User: The target, a fibronectin type-III domain-containing protein from Clupeocephala, ends in a tryptophan that forms part of the binding site.

Target sequence: LLFSTTEFLFTPRGPQMFPCLTYLERNIRVDCEFPATYELPGPYCEYRQDGRLVGSTYPNAVTYVSIEDRRRSNVSLVSPTLCRLTWSPLADEKPFTYTCRVHQGNSWKENSMAVHHSEWSSLKTVRHGFCHW

Starting minibinder: PLKELPEEEMNRIVDELYEKYKRQGGNDPKMRQYFKQIMLIAMRIAIAEERGDEKELKRQQEEMARVKAQMSPEDALLMKQAITRILNQ

Structure prediction before any mutation:
């Protein structure tokens, strides 16, 4: 389901998601920022596309990701407050709704966002540069 | 060879994105100015990457950092969220 403008205007409901396009690899990057709680275990991050698990920072998570998806995804914990998915899209691949779920201690929070990779050249240039925020 | 993006085309793109920012509630004049600056800097970063111009890339990354530093951390986050919404439509 799509997030409504109303939900955005009131409060964040979980980690903050920031997609961009990388220049050299032409990958979709989805950063997932969250507050540090320092609760253990964690933080651990999982990314899904339309409900399908495509990557995770959990130990042994690779067994739950298809071989095809493993070759196209990279998920890492960049800092105690930032997870990053890098996804290698296929040509003409339709957009997915990405979900980032962050586990800290005994609880988790998540957020979802439809990510479009527009073919219009003007937006492409800005989206590449936005990876450098 | 790298494609060129003329100054006039960059300004047209910024103007289009600026109208979207205003329609989505970007009413603070100072934040509007920062929005326009950030859009231009982002395009200049992308162009510098495309050309392999490492000195220009570093210069523009430093300029982005300078603009971000003029905002409170809270305002910078709100700006990042607004840009994300606009670019991902």
């Amino acid at each position: 389901l799509l997030f409504s403008t109303t939900e955005f205007l009131f409060t964040p409901r979980g980690p903050q998601m920031f997609p961009c396009l990388t220049y050299l690899e032409r990958n979709i990057r989805v950063d997932c920022e969250f507050p540090a709680t320092y609760e253990l275990p964690g933080p651990y991050c999982e990314y899904r596309q339309d409900g399908r698990l495509v990557g995770s920072t959990y130990p042994n998570a690779v067994t739950y990701v298809s071989i095809e998806d493993r070759r196209r995804s990279n998920v890492s914990l960049v800092s105690p407050t930032l997870c990053r998915l890098t996804w290698s899209p296929l040509a003409d691949e339709k957009p997915f709704t990405y979900t980032c779920r962050v586990h800290q201690g005994n609880s988790w929070k998540e957020n979802s966002m439809a990510v479009h990779h527009s073919e219009w050249s003007s937006l492409k240039t800005v989206r590449h540069g936005f990876c450098h925020w | 060879p790298l494609k060129e993006l003329p100054e006039e085309e960059m300004n047209r793109i910024v103007d289009e994105l600026y109208e979207k920012y205003k329609r989505q509630g970007g009413n603070d004049p100072k934040m509007r100015q920062y929005f326009k600056q950030i859009m231009l800097i982002a395009m200049r970063i992308a162009i510098a990457e495309e050309r392999g111009d490492e000195k220009e890339l570093k210069r523009q990354q430093e300029e982005m950092a300078r603009v971000k530093a003029q905002m409170s951390p809270e305002d910078a986050l709100l700006m990042k969220q607004a840009i994300t919404r606009i670019l991902n439509q």

How does the binder sit?

Reply: Its second and fourth helices lie against the target's Phe18 and the stretch from Thr125 to that tryptophan, Trp133. All structures and binding changes here are computed, not measured. Mutated residues belong to the binder, and the partners they touch belong to the target.

User: Gln81 hydrogen-bonds to Gln16, and Thr84 rests on Phe18, Pro19 and Met113. Would you expect Gln81 to Arg with Thr84 to Asn to help engagement?

Reply: No, it should hinder it greatly. Arg81 keeps the hydrogen bond, but Asn84 leaves Pro19 and Met113. New backbone hydrogen bonds apparently cannot replace that nonpolar contact.

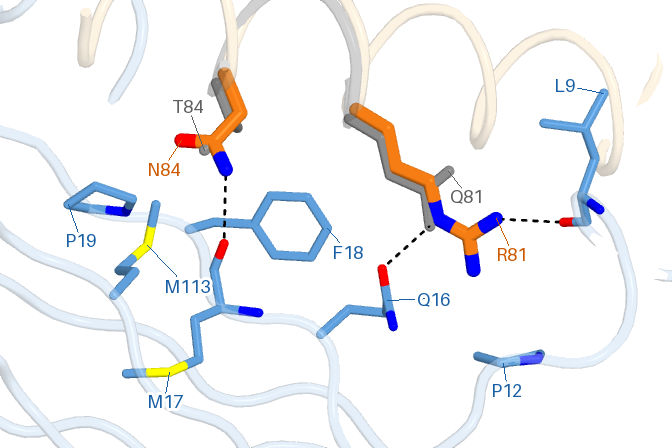
Gln81 to Arg and Thr84 to Asn near Gln16, Phe18 and Pro19, with old side chains gray, new ones orange and target residues blue. Throughout, dashed lines are the polar contacts of just the one model drawn; some don't hold up in repeat predictions, and the text doesn't count them.

User: Glu49 hydrogen-bonds to His132, while Leu87 lies against Val126, Arg127 and Phe130. What is the expected outcome of Glu49 to Ile with Leu87 to Asn?

Reply: Probably diminished binding. Ile49 touches His132 but cannot hydrogen-bond, and Asn87 retains only Arg127. Either loss could be responsible.

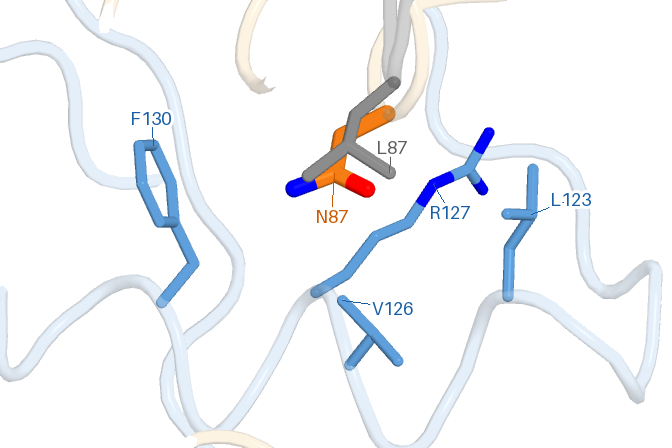
Leu87 to Asn beside Val126, Arg127 and Phe130.

User: Leu5 and Ala46 touch Thr125, Ile13 grazes Ser122, and Lys68 bonds to Trp133's backbone. Comment on Leu5 to Asn, Ile13 to Gln, Ala46 to Arg and Lys68 to Pro together.

Reply: They strongly disfavour predicted binding, leaving no reliable placement. Arginine may crowd Thr125, and proline may disrupt the third helix.

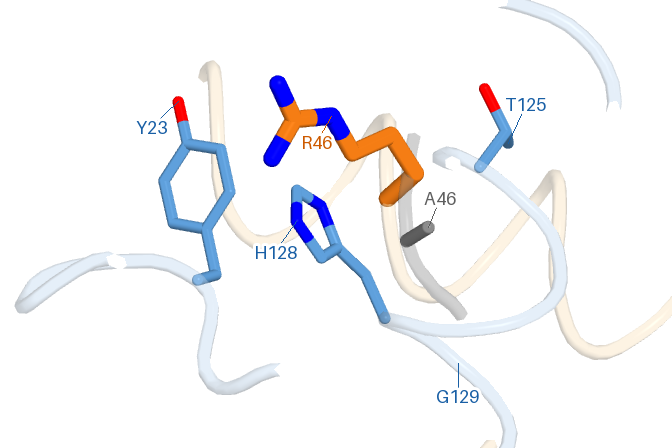
Ala46 to Arg, overlaid on the earlier pose, near Thr125 and His128.

User: Glu49 and Glu50 touch Tyr23, Lys80 forms a salt bridge with Glu33, and Ile83 meets Phe130. Would Glu49 to Leu, Glu50 to Val, Lys80 to Phe and Ile83 to Tyr help?

Reply: No, they should hinder engagement severely. No convincing complex emerges, perhaps because the charged partners of Glu33 and His132 both disappear.

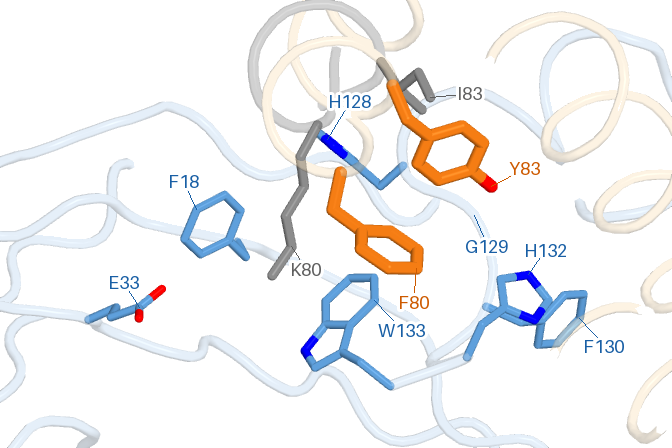
Lys80 to Phe and Ile83 to Tyr near Glu33 and Phe130.

User: Ala42 sits against Gly129, and Ile86 has no lasting contact. What should Ala42 to Ser with Ile86 to Phe do?

Reply: Probably improve binding, so this becomes the working design. Ser42 also reaches Val126, and Phe86 brushes Leu123. Slightly fuller packing may explain the gain.

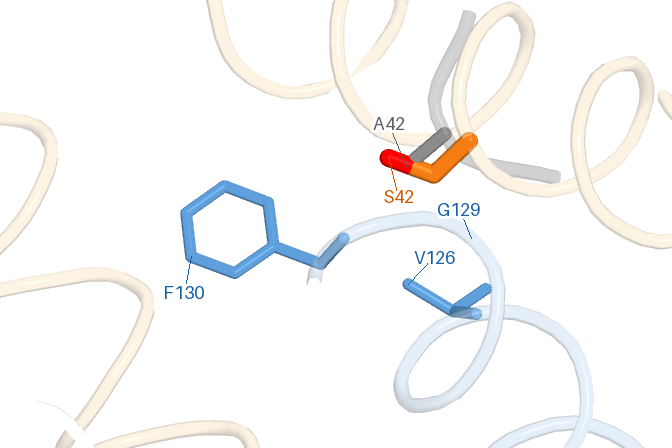
Ala42 to Ser beside Val126, Gly129 and Phe130.

User: Besides pairing with Glu33, Lys80 lies along Phe18, Phe130 and Trp133. Gln89 makes backbone bonds to Ser118 and Arg127. Do Lys80 to Ile and Gln89 to Met favour binding?

Reply: They disfavour it sharply in the prediction, with no dependable pose. Isoleucine could suit the rings but offers Glu33 no charge.

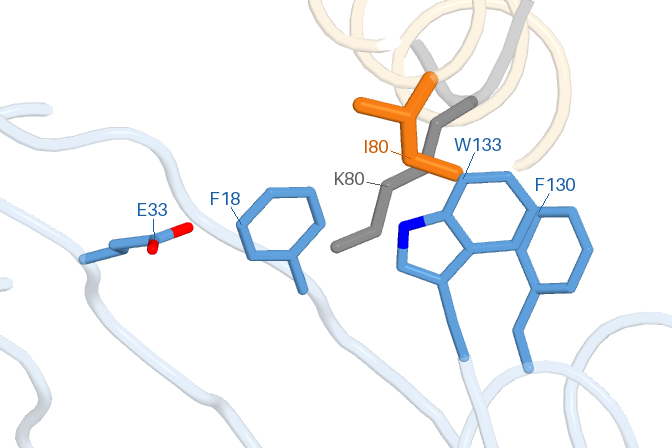
Lys80 to Ile among Phe18, Glu33, Phe130 and Trp133.

User: Leu17 now touches Trp120, and Leu87 still covers Val126 and Phe130. Would you expect Leu17 to Ala with Leu87 to Lys to help?

Reply: No, engagement should fall steeply, and the binder's position becomes uncertain. Lysine plausibly suffers from placing charge on a greasy patch beside the positive Arg127.

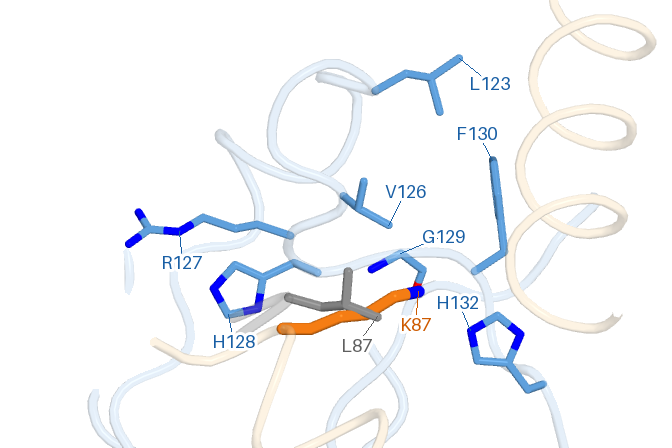
Leu87 to Lys near Val126, Arg127 and Phe130.

User: Ile13 touches Ser122, Met39 meets Val126, Glu50 hydrogen-bonds to Tyr23, and Gln89 contacts Ser118, Leu123 and Arg127. What is expected from Ile13 to Thr, Met39 to Leu, Glu50 to Ile and Gln89 to Tyr?

Reply: Probably weaker binding. Thr13 keeps its contact, but Leu39 scarcely reaches Val126, and Ile50 and Tyr89 lose their hydrogen bonds. These losses may add up.

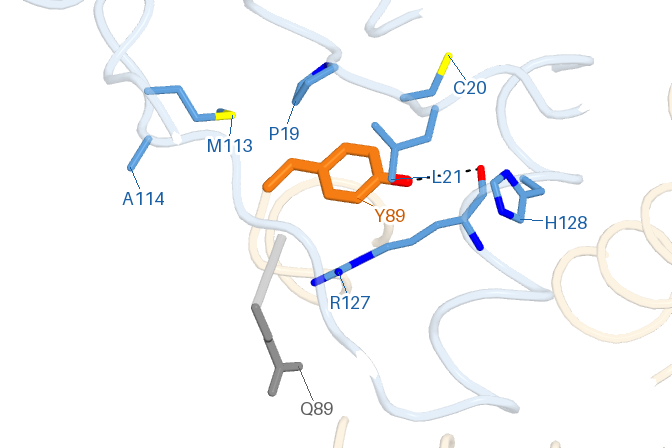
Gln89 to Tyr near Ala114 and Arg127, with the old binder overlaid on the new pose.

User: With Leu17 on Trp120 and Lys80 paired with Glu33, comment on Leu17 to Arg plus Lys80 to Arg.

Reply: The pair favours predicted binding and joins the working design. Arg80 keeps the salt bridge and all three rings, while Arg17 has no stable partner. The binder shifts, bringing its N-terminus against Tyr23, Ser122 and Thr125, which may supply the gain.

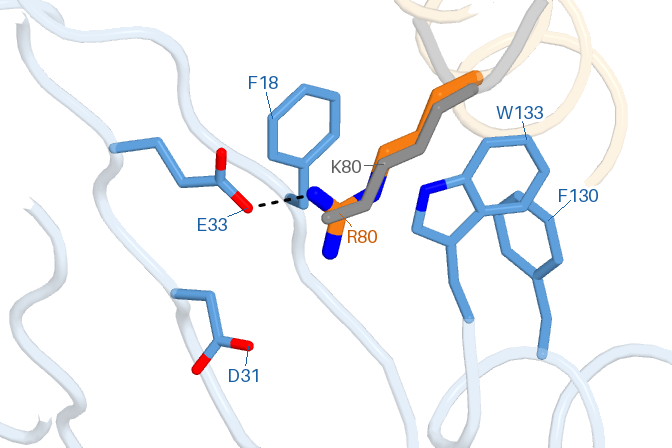
Lys80 to Arg among Phe18, Glu33, Phe130 and Trp133.

User: Arg17 is free of the target, and Ser42 touches Val126 and Gly129. Would reverting them, Arg17 to Leu and Ser42 to Ala, help?

Reply: No, it should hinder engagement. Ala42 keeps both contacts and Leu17 skims Trp120, but the new N-terminal contacts vanish. Arg80 therefore seems insufficient to secure them.

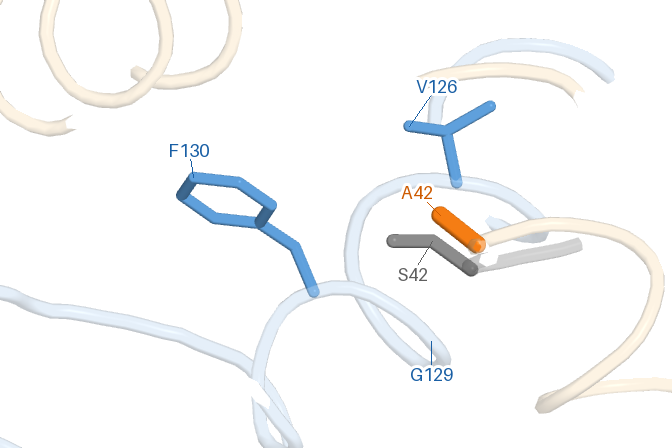
Ser42 to Ala beside Val126 and Gly129.

User: Met39 and Leu87 both press on Val126. What is the expected outcome of Met39 to Tyr with Leu87 to Ser?

Reply: Probably much poorer binding, without a trustworthy pose. Tyrosine may be too bulky, and serine too small and polar to cover the patch.

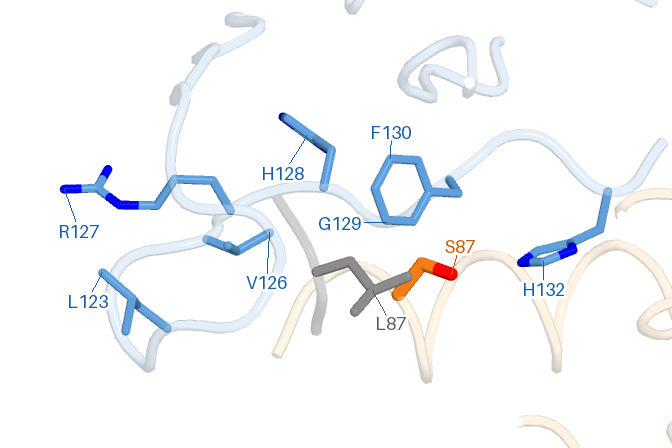
Leu87 to Ser near Val126, Arg127 and Phe130.

User: Leu2 touches Tyr23 and Thr125, Ile45 meets Gly129 and His132, Ile83 meets Phe130, and Asn88 bonds to the backbone of Ala114 and His116. Comment on Leu2 to Arg, Ile45 to Leu, Ile83 to Val and Asn88 to Ile.

Reply: They heavily disfavour modelled binding. The binder sits differently, and of the four only Leu45 holds a contact, with His132. Valine may be too short, and isoleucine cannot reproduce asparagine's hydrogen bonds.

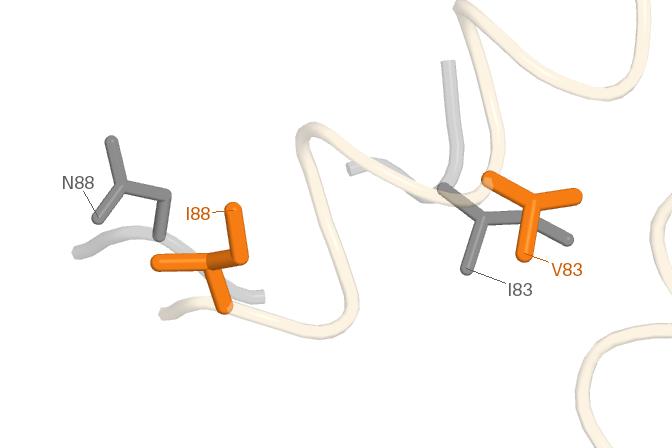
Asn88 to Ile and Ile83 to Val, with the old binder overlaid on the new pose and no target residue close enough to draw.

User: Lys3's backbone bonds to Thr125, Arg17 has no partner, Ala76 grazes Trp133, and Phe86 touches Leu123. Would Lys3 to Leu, Arg17 to Ala, Ala76 to Trp and Phe86 to Val help?

Reply: No, they should hinder engagement markedly. Trp76 reaches Trp133 and Leu3 touches Thr125, but the pose shifts, and Val86 and the binder's Leu2 lose contact. The added packing apparently cannot compensate.

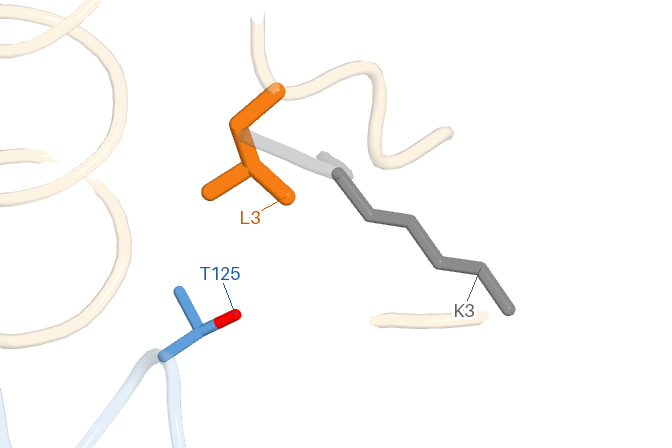
Lys3 to Leu beside Thr125, with the old binder overlaid on the new pose.

User: Glu50 bonds to Tyr23, and Lys68 both lies against Trp133 and bonds to its backbone. What should Glu50 to Asp with Lys68 to Ala do?

Reply: Probably reduce binding greatly, with no settled placement. Aspartate preserves charge but may lack reach, while alanine cannot make lysine's hydrogen bond.

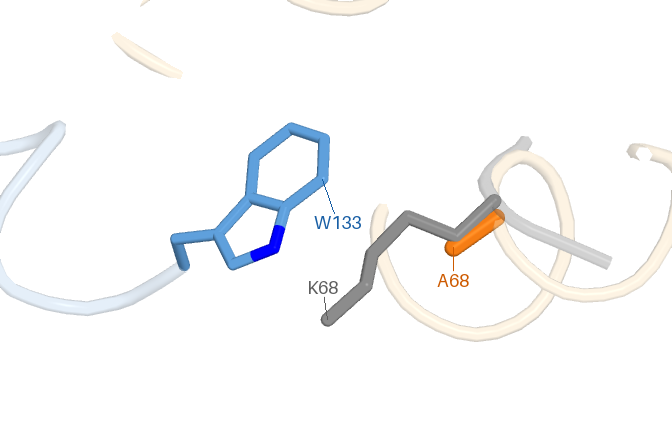
Lys68 to Ala, overlaid on the earlier pose, beside Trp133.

User: Lys3 bonds to Thr125, Ile83 touches Phe130, and Gln24 and Ala82 make no regular contact. Do Lys3 to His, Gln24 to Glu, Ala82 to Leu and Ile83 to Met favour binding?

Reply: They are predicted to favour it, and all enter the working design. His3 and Met83 preserve their contacts, and Leu82 stays clear. Glu24's backbone bonds to Thr5, and the binder's Met79 reaches Trp133. Both additions may help, but no mutation can be singled out.

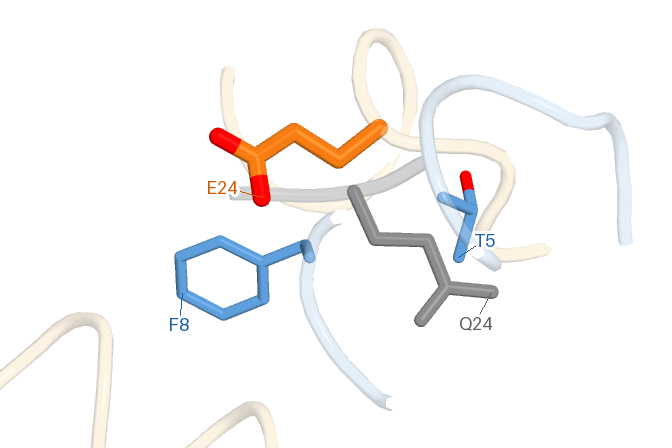
Gln24 to Glu near Thr5 and Phe8.

User: Glu24 has that bond to Thr5, and Met43 covers Thr125 and Val126. Would Glu24 to Thr with Met43 to Ala help?

Reply: No, predicted engagement seems essentially unaffected, so the working design stays. Thr24 touches Leu9 instead, and Ala43 only skims its partners. Either both positions are tolerant or the effects cancel.

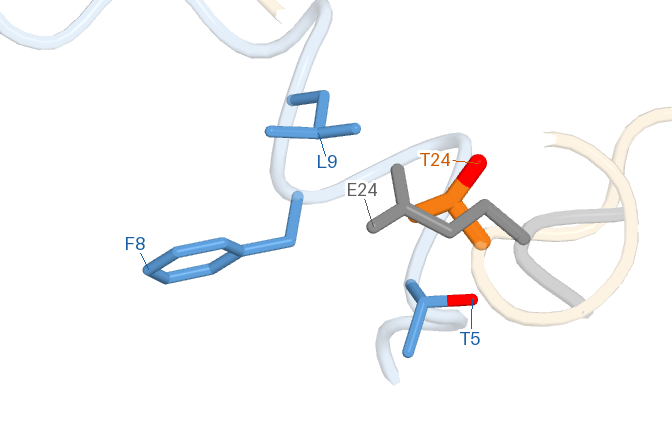
Glu24 to Thr near Thr5, Phe8 and Leu9.

User: Leu2 rests on Tyr23, Lys124 and Thr125, and Met39 on Val126. What is expected from Leu2 to Met with Met39 to Ala?

Reply: Probably a large drop in binding. The pose changes, and neither new residue holds the target. Removing the side chain over Val126 may be what unseats the binder.

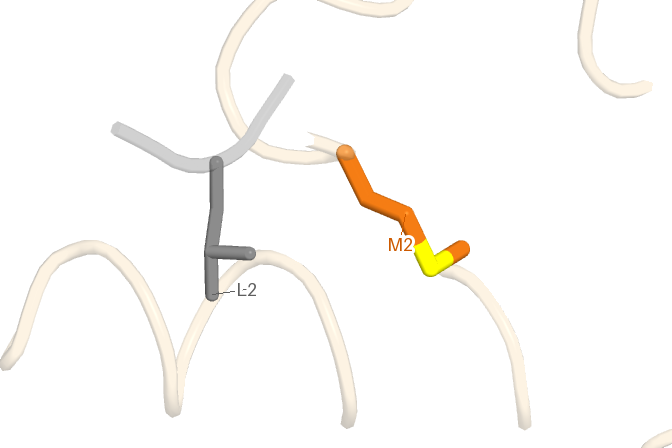
Leu2 to Met, with the old binder overlaid on the new pose and no target residue close enough to draw.

User: Leu78 touches Phe8, Arg80 pairs with Glu33, Met83 meets Phe130, and Asn88 bonds to Ala114 and His116. Comment on Leu78 to Phe, Arg80 to Phe, Met83 to Glu and Asn88 to Ala.

Reply: They strongly disfavour predicted binding, yielding no credible arrangement. Likely costs are the missing salt bridge and hydrogen bonds, plus a charge against Phe130.

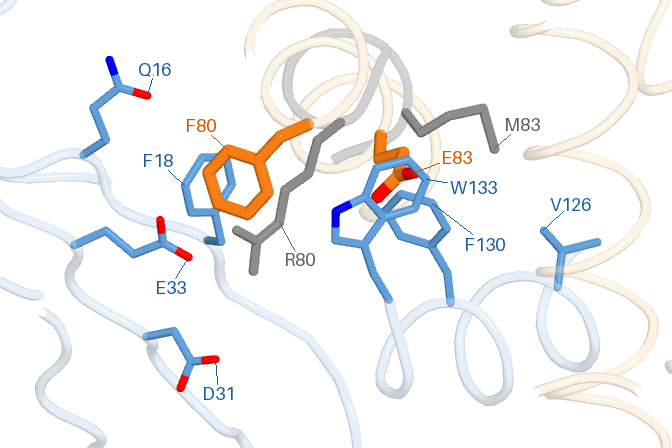
Arg80 to Phe and Met83 to Glu, overlaid on the earlier pose, near Glu33 and Phe130.

User: Which design comes out best, and what does this target want?

Reply: The best carries His3, Arg17, Glu24, Ser42, Arg80, Leu82, Met83 and Phe86, and is predicted to bind far better than the start.

Its sequence: PLHELPEEEMNRIVDERYEKYKREGGNDPKMRQYFKQIMLISMRIAIAEERGDEKELKRQQEEMARVKAQMSPEDALLMRQLMTRFLNQ

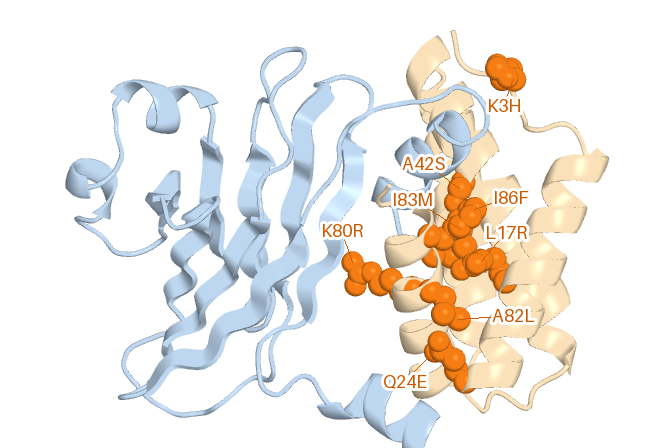
The whole final complex, target pale blue and binder pale orange, with side chains that differ from the start as orange spheres.

Every variant combines mutations, so the preferences are inferred. The predictions favour nonpolar cover over the target's Val126 and Phe130, from the binder's Met39, Leu87 and Met or Ile at 83, with small residues at 42 and 46 against the target helix. Binder position 80 suits a long positive side chain that crosses the aromatic rings to reach Glu33.

Around this core, they favour keeping the binder's hydrogen bonds: Glu49 to His132, Glu50 to Tyr23, Lys68 to Trp133, and Asn88 to the Ala114 and His116 backbone. Its Leu2, Thr84 and Phe86 add packing at the edges. They disfavour polar residues at 87, uncharged ones at 80, replacing Met39, and shortening or removing those hydrogen-bonding side chains.